User: The target is D-alanine--poly(phosphoribitol) ligase subunit 2 from Actinomycetes, and the binder is an antibody Fv, each chain numbered sequentially.
Target: MSAAAVHDRVREFVLDSLLLGDADRMPADDDSLLESGVIDSTGILELIEFLEEAFGVHVADDETVPGNLDGINRVVAYVARKQS
Starting Fv, HC then LC: VH: EVQLQQSGPELVQPGASVKISCKTSGYTYTYYTMHWVKQSHGKSLEWIGGIRTDNGSASYKQSFKDKATLTVDKSSSTAYMELNSLTSEDSAVYYCATYIKGYWGQGTLVTVSA VL: DILLTQSPAILSVSPGERVSFSCRASQSLYGLLHWFQQRINGSPRLLIEYASSSASGIPSRFSGSGSGTDFTLTINSVESEDIADYYCQQSFTYPKTFGSGTKLEIK

A model of the two together, with the target as the first chain:
Amino acid sequence: MSAAAVHDRVREFVLDSLLLGDADRMPADDDSLLESGVIDSTGILELIEFLEEAFGVHVADDETVPGNLDGINRVVAYVARKQS
Amino acid sequence: EVQLQQSGPELVQPGASVKISCKTSGYTYTYYTMHWVKQSHGKSLEWIGGIRTDNGSASYKQSFKDKATLTVDKSSSTAYMELNSLTSEDSAVYYCATYIKGYWGQGTLVTVSA
Amino acid sequence: DILLTQSPAILSVSPGERVSFSCRASQSLYGLLHWFQQRINGSPRLLIEYASSSASGIPSRFSGSGSGTDFTLTINSVESEDIADYYCQQSFTYPKTFGSGTKLEIK
């Protein structure tokens, strides 16, 4: 799946599920989801479920780190590595 | 198999309220949003709002904020939409949909008679 | 609110013909545009998600293309069961909006 296609799905998830439609709070692609207050510990679990279902990847416990998951671009890059 | 089963058709008087149910079966996701959509006869689809089924947080299109109230009963896997102060303009088919994977209910016809 | 303009309002074709449905957005959606089929008395059915990805169980004669503001749904060989209304829907922002629809008629 192309990076653009992954980006669109991740962006939609952030808007719909984490922000509950509050588009004014939409972070930039490089922004931290944690520092911006968009995601918390429950939101991380929701993100993991989404990634596994949408992209068919397995998110290992040792992969649940900010470098992989704390930002739209980081998530897109992580999915690309898991799908290669 | 995922199914969204809606309550049956409603014939109501102007000024009344109606509460439509949408029961989900076969859906294993913990975190999802149930969306509600209106379709007036011969017209396009209009998004009303959505509700997270895990915590009950809801959002609405501005024009529906005073018309619709969304709730969930997680223990029965049932979402609800209540429409208040009904007028003939509220006569429509109302759908619930997860949107994820494209699961839609069969629709609930609401007819508001004079 | 994002306006989705579908054209034409009605398509009338013979079985086996190729048809294309147009959806144009009032602002860029990236690829966050989806296509639905609705047969008479039926619920909407997801055909194409994210502009070009076929939904589960959708016949291969349906395809989608486009990004940004201009999107196309194509049926490469129309069948009689394809008689329906077709809607585009955007998920780029809230409120989520639908196009006015295109009715497909079979001659």
The structures and the binding effects discussed here are all computed; none has been measured.

Take HC Y29->F + LC S54->L + LC Y94->F. In the reference, Y29 in CDR1 rests against target E53, S54 in CDR2 has no steady contact, and Y94 in CDR3 covers target L15, D16 and G21 and hydrogen-bonds to D16. What would you expect this to do to the strength of binding, if anything?

Advisor: Probably weaken it, and by a large margin. The model finds no reliable placement for this mutant, so there are no new contacts to read. One plausible factor is that phenylalanine at LC 94 has no hydroxyl to bond with D16, but the three substitutions can't be separated. The starting design remains the reference.

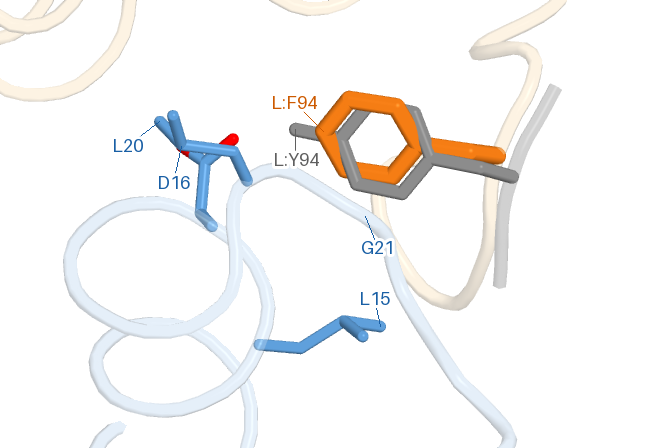
LC Y94->F beside target L15, D16, L20 and G21, with the old side chain in gray, the new one in orange and the target's residues in blue. Throughout, dashed lines are the polar contacts of just the one model drawn; the discussion ignores those that don't recur across predictions.

User: How does the LC Y50->Q mutant compare with the reference in its predicted affinity for the target? Y50, in CDR2, lies against target R9 and E12 and hydrogen-bonds to E12.

Advisor: It is predicted to fall far short of the reference, which stays in place. Again the modelled pose is unreliable. Glutamine can still form hydrogen bonds but has no aromatic ring, so the ring's broad surface is probably what is missed here.

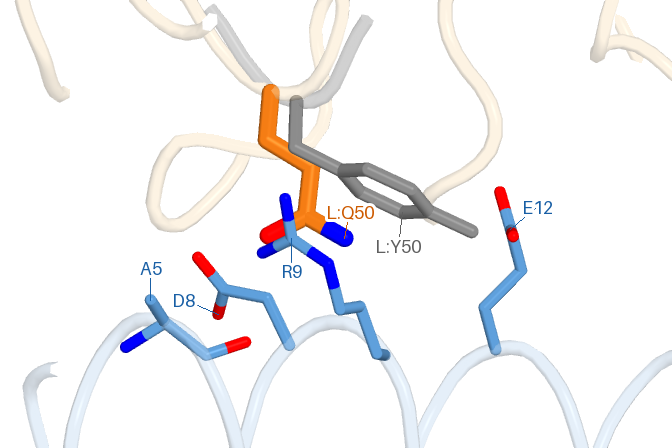
LC Y50->Q, laid onto the earlier design's pose, near target A5, D8, R9 and E12.

User: Does LC G31->S weaken the predicted interaction between the binder and the target? G31 is in CDR1, where its backbone hydrogen-bonds to target D8.

Advisor: No, the interaction is predicted to tighten, and this mutant becomes the reference. The backbone bond to D8 is kept, and the serine side chain adds a hydrogen bond to the same residue. A small polar group beside an acid is a likely reason for the gain.

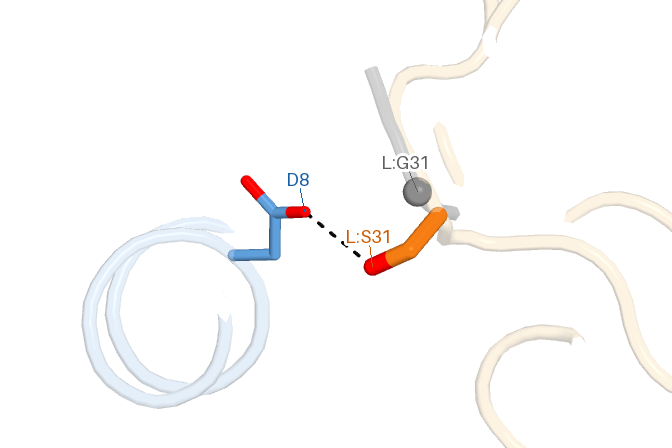
LC G31->S beside target D8.

User: Is the binder predicted to do better or worse after HC T33->P + HC R52->S + LC S91->M? T33 in CDR1 only grazes target D16. R52 in CDR2 forms a salt bridge with target E46, hydrogen-bonds to the backbone of S17 and touches L20. LC S91 in CDR3 hydrogen-bonds to target E12 and sits against it.

Advisor: Worse, according to the prediction, so the reference is unchanged. P33 gains contact with D16 and S17, and HC Y31 and K101 pick up contacts with E49 and E53. But S52 keeps only L20, and M91 touches E12 without a hydrogen bond. The lost polar and charged bonds probably outweigh the added contacts, though the mutant doesn't show which substitution costs most.

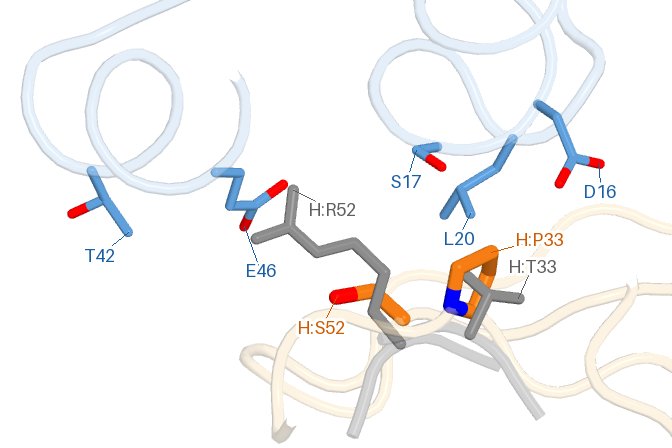
HC R52->S and HC T33->P near target D16, S17, L20, T42 and E46.

User: What would you expect LC F92->Y to do to the strength of binding? F92, in CDR3, lies against target R11 and hydrogen-bonds to it through its backbone.

Advisor: Probably strengthen it, and this mutant becomes the reference. Y92 shows the same contacts with R11 as F92 did, so the contacts don't explain the predicted gain.

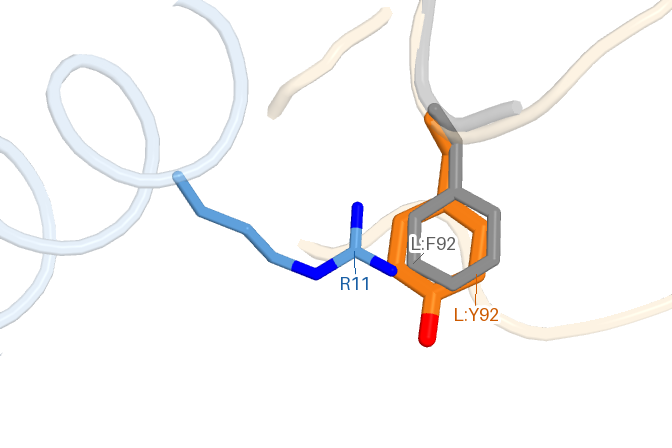
LC F92->Y against target R11.

User: How does HC S59->K compare with the reference in predicted affinity? S59 is in CDR2, at the edge of target L20, with only slight contact.

Advisor: It is predicted to fall far short, and the reference stays. K59 makes the same slight contact with L20, so the contact pattern hardly accounts for so large a drop. Placing a long, charged side chain next to a greasy leucine may be the problem.

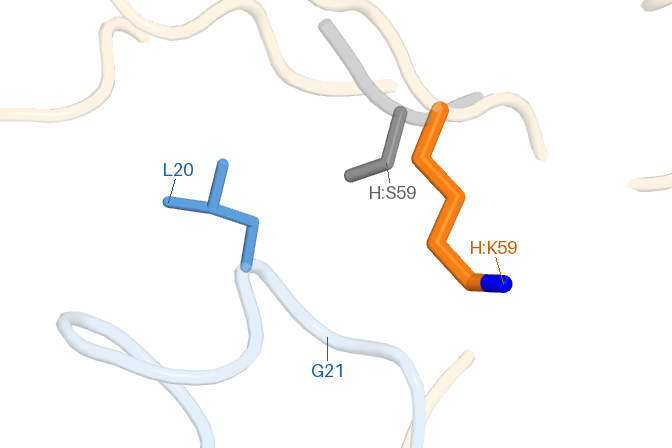
HC S59->K near target L20 and G21.

User: Does HC S59->A, at that same position, weaken the predicted interaction?

Advisor: No, it is predicted to tighten, and this mutant becomes the reference. A59 now sits firmly against L20, which suits a small nonpolar side chain. Nearby, HC Y29 reaches E49, the backbone of HC Y31 hydrogen-bonds to E49, and LC Y94 touches L20, while HC R52 loses its contact with L20.

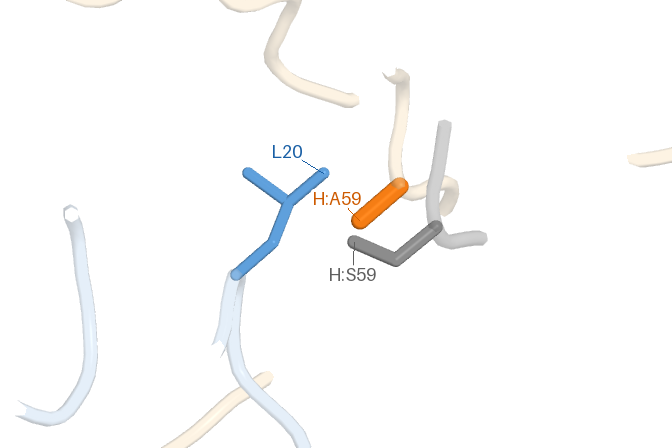
HC S59->A against target L20.

User: Is the binder predicted to do better or worse after HC Y31->T + HC T53->P + LC L32->Y? HC Y31 in CDR1 touches target L45 and E46 and hydrogen-bonds to E49 through its backbone. HC T53 in CDR2 has no steady contact. LC L32 in CDR1 lies against target D8 and E12.

Advisor: Better, by the prediction, and this mutant becomes the reference. The whole pose shifts. HC T31 now meets F13 and E46, P53 still touches nothing steadily, and LC Y32 hydrogen-bonds to D8 while lying against D8 and R11. HC T28 gains a hydrogen bond to E49 and HC Y32 reaches F13 and F50, while HC Y29 loses its contacts with E49 and E53 and T30 its backbone bond to E49. The new contact between HC Y32 and two target aromatics may help, but no single substitution can take the credit.

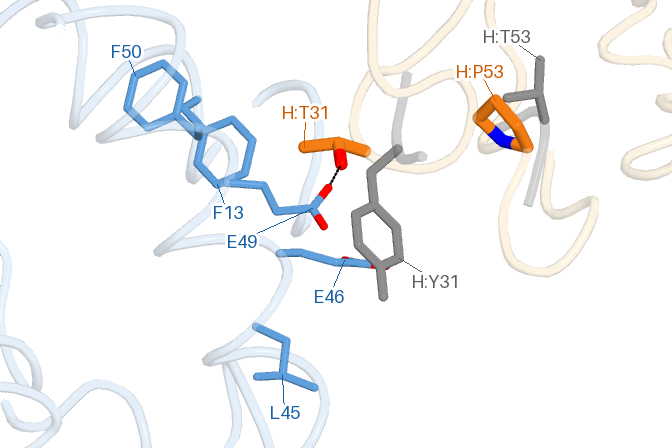
HC Y31->T and HC T53->P near target F13, L45, E46, E49 and F50.

User: What would you expect HC T28->N to do to the strength of binding, if anything? T28, in CDR1, hydrogen-bonds to target E49 and E53 and rests on E49.

Advisor: Probably nothing, so the reference stays. N28 still rests on E49 but has lost both hydrogen bonds, and HC T31 gains contact with E49. Those bonds may add little, or the new contact may make up for them.

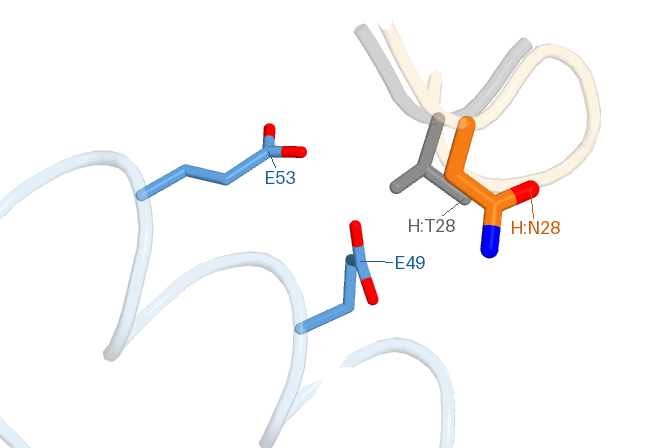
HC T28->N near target E49 and E53.

User: How does HC Y32->L compare with the reference? Y32, in CDR1, lies against target F13, F50 and E53 and hydrogen-bonds to E53.

Advisor: It is predicted to fall short, and the reference is kept. L32 touches only F13. HC Y29 moves onto E53, but T28 loses its hydrogen bond to E49 and T33 its contact with D16. Leucine is greasy enough for F13 but has neither the ring nor the hydroxyl of tyrosine, which probably explains the loss.

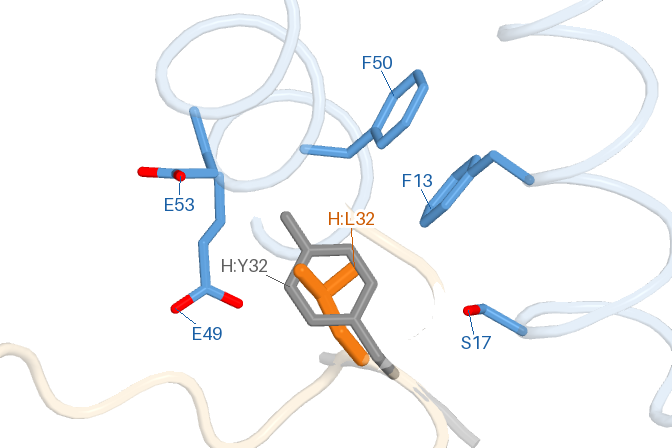
HC Y32->L near target F13, S17, E49, F50 and E53.

User: Does HC S57->A weaken the predicted interaction? S57, in CDR2, makes only marginal contact with target L20.

Advisor: No, the interaction is predicted to be essentially unaffected, and the reference stays. A57 makes the same marginal contact, so there is little here to gain or lose.

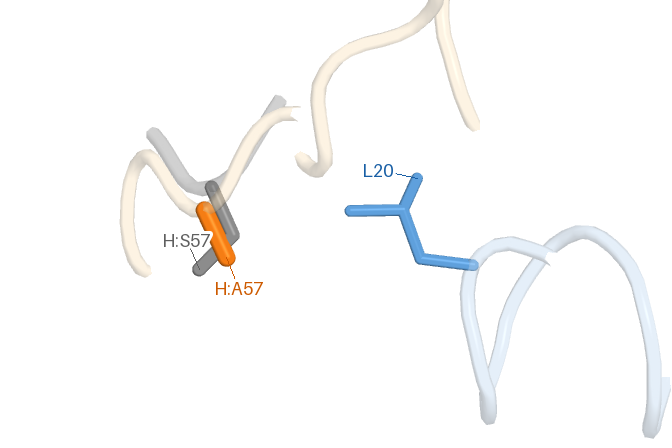
HC S57->A near target L20.

User: Is the binder predicted to do better or worse after HC T33->R + HC H35->Q + HC K101->S? T33 in CDR1 hydrogen-bonds to the backbone of target D16, touches D16 and L20, and bonds to S17 through its own backbone. H35, also in CDR1, hydrogen-bonds to D16. K101 in CDR3 hydrogen-bonds to the backbone of E53.

Advisor: Much worse, by the prediction, so the reference is unchanged. The model gives no dependable pose, so the new contacts are unknown. Arginine is far bulkier than threonine and may not fit where T33 sits so close to the target, but the other two substitutions could be equally to blame.

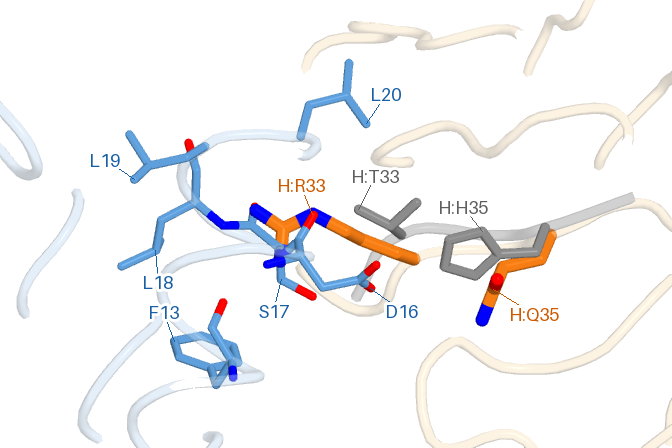
HC T33->R and HC H35->Q, laid onto the earlier design's pose, near target F13, D16, S17, L18, L19 and L20.

User: What would you expect HC D54->G to do? D54, in CDR2, places its negative charge close to target E46, which is also negative.

Advisor: Probably nothing to the strength of binding, and the reference stays. G54 touches nothing steadily. HC Y99 gains contact with F13 and D16 and a hydrogen bond to the backbone of F13, while HC R52 loses one to the backbone of L18. Removing a like charge might be expected to help, so the repulsion may be weak or the relief offset elsewhere.

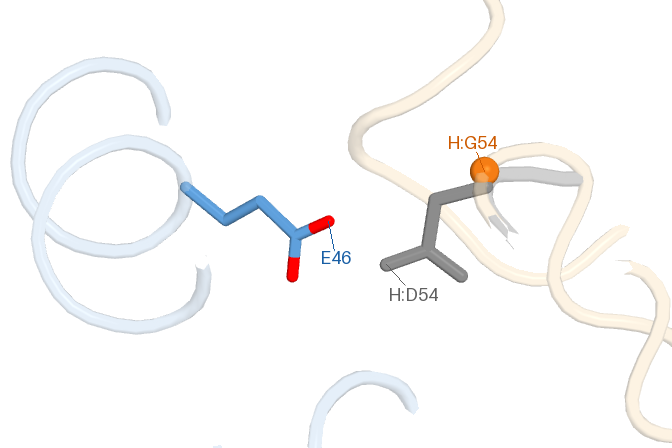
HC D54->G near target E46.

User: How does HC Y32->I compare with the reference, where Y32 has the same contacts with target F13, F50 and E53 as before?

Advisor: It is predicted to fall short, and the reference holds. Like leucine, I32 touches only F13. HC Y29 gains contact with E53, and the backbones of T30 and T31 bond to E49 and S17. In exchange, T28 loses its hydrogen bond to E49, T31 its contact with F13 and T33 its contact with D16. A second aliphatic side chain falling short suggests that the aromatic ring, the hydroxyl or both matter here.

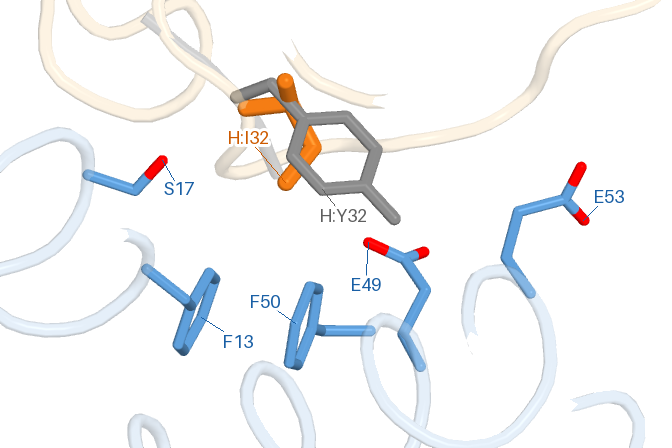
HC Y32->I near target F13, S17, E49, F50 and E53.

User: Does HC T28->S + HC T31->L + HC Y99->L weaken the predicted interaction? T28 hydrogen-bonds to target E49 and E53 and rests on E49, T31 touches F13 and E46, and Y99 in CDR3 only brushes E12.

Advisor: No, it is predicted to tighten, and this mutant becomes the reference. L31 now spreads over F13, E46, E49 and F50, S28 keeps its bond to E49, and L99 has no steady contact. HC R52 also reaches L18, I100 reaches E12, and K101 forms a salt bridge with E53. More greasy surface against F13 and F50 is a likely contributor, though the three substitutions were not tested apart.

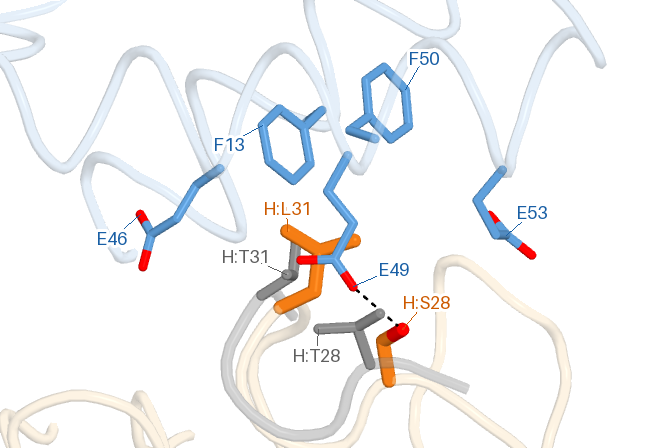
HC T31->L and HC T28->S near target F13, E46, E49, F50 and E53.

User: Is the binder predicted to do better or worse after HC Y32->G + HC T33->V + LC Y94->E? Y32 lies on target F13, F50 and E53 and bonds to E53. T33 bonds to the backbone of D16 and touches D16 and L20. LC Y94 bonds to D16 and touches L20 and G21.

Advisor: Much worse, by the prediction, and the reference stays. No trustworthy pose emerges. Each substitution removes a side chain in good contact, and glutamate at LC 94 would also put a negative charge near D16. Their shares of the loss are unknown.

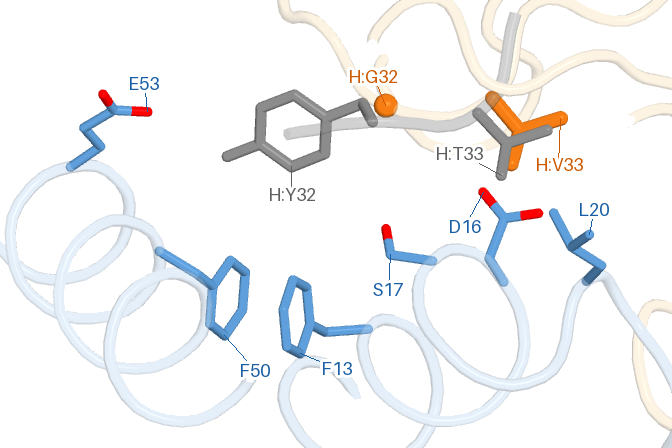
HC Y32->G and HC T33->V near target F13, D16, S17, L20, F50 and E53.

User: What would you expect HC S28->D + HC I100->K + LC S31->R to do? S28 hydrogen-bonds to target E49, I100 in CDR3 lies against E12 and F13, and LC S31 now only brushes D8.

Advisor: Probably weaken binding severely, so the reference is kept. The pose is too uncertain to read. Aspartate at HC 28 would face the like charge of E49, which may contribute, but the result can't be assigned to one substitution.

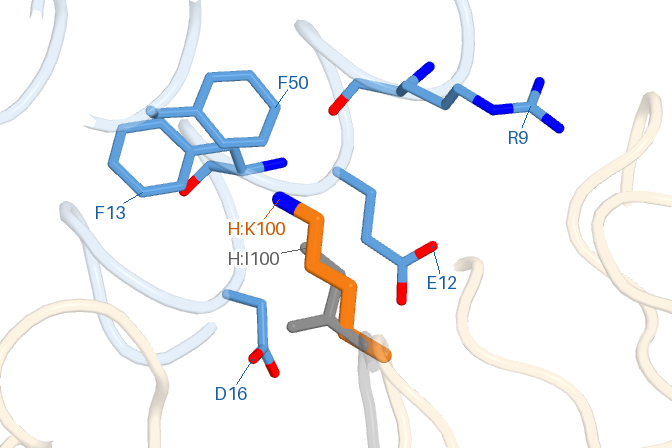
HC I100->K, laid onto the earlier design's pose, near target R9, E12, F13, D16 and F50.

User: How does LC Y92->W compare with the reference? Y92 lies against target R11.

Advisor: It is predicted to match the reference closely, so the reference stays. W92 also lies against R11. Another large aromatic ring probably serves the same purpose beside this arginine.

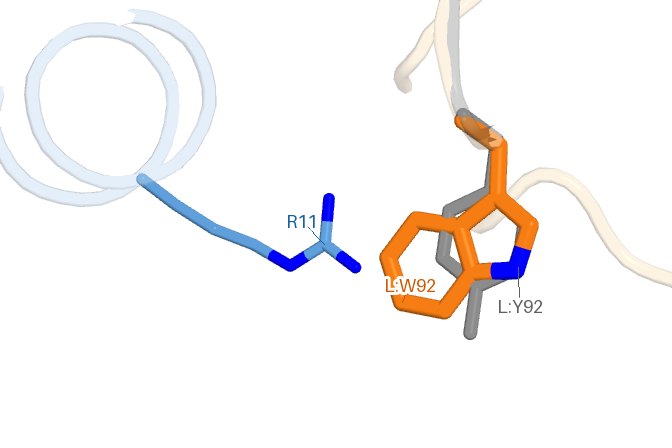
LC Y92->W against target R11.

User: Which design is the best overall?

Advisor: The HC T28->S + HC T31->L + HC Y99->L mutant, which also carries the earlier substitutions HC T53->P, HC S59->A, LC G31->S, LC L32->Y and LC F92->Y. It is predicted to bind far more strongly than the starting Fv.
Best design, HC then LC: VH: EVQLQQSGPELVQPGASVKISCKTSGYSYTLYTMHWVKQSHGKSLEWIGGIRPDNGSAAYKQSFKDKATLTVDKSSSTAYMELNSLTSEDSAVYYCATLIKGYWGQGTLVTVSA VL: DILLTQSPAILSVSPGERVSFSCRASQSLYSYLHWFQQRINGSPRLLIEYASSSASGIPSRFSGSGSGTDFTLTINSVESEDIADYYCQQSYTYPKTFGSGTKLEIK

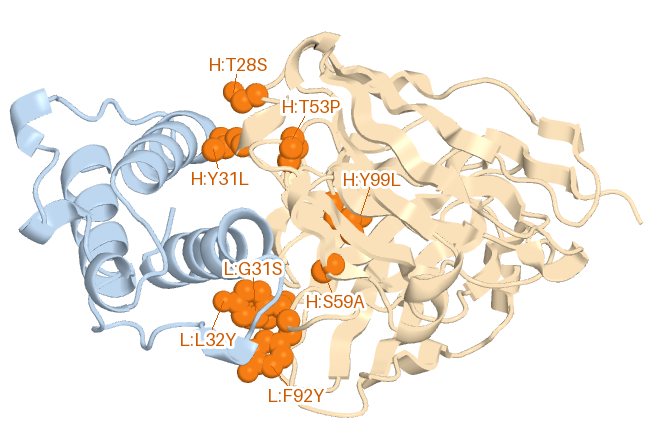
The whole final complex, with the target in pale blue, the binder in pale orange and the side chains that differ from the start as orange spheres.

User: So what does this target want from a binder?

Advisor: The predictions favor a binder that combines aromatic and greasy contacts with well-placed polar and positive groups, because the target's site mixes F13, F50, L18 and L20 with many acids.

On HC, position 32 favors tyrosine: leucine and isoleucine each fall short on their own. Leucine at 31 suits F13 and F50 in the best design, though it arrived with other substitutions. Position 59 wants a small nonpolar side chain against L20; alanine helps and lysine is predicted to do great harm. R52 pairs with E46 and K101 with E53, and both are best kept, although their replacements were tried only in combinations. The same caution applies to T33, where proline, arginine and valine all appeared in losing mutants. Positions 54 and 57 tolerate the changes tried, and 28 accepts asparagine.

On LC, Y50 is the clearest requirement, since glutamine there is predicted to be very damaging. Position 92 wants an aromatic against R11, with tyrosine ahead of phenylalanine and level with tryptophan. Serine is favored over glycine at 31, near D8. Y94 and K96 both engage D16, and Y94 is best left alone, since phenylalanine and glutamate there occurred only in failed combinations.

What to avoid is trimming the tyrosines at HC 32 and LC 50, putting a charge against L20, and, more tentatively, adding negative charge near D16 or E49.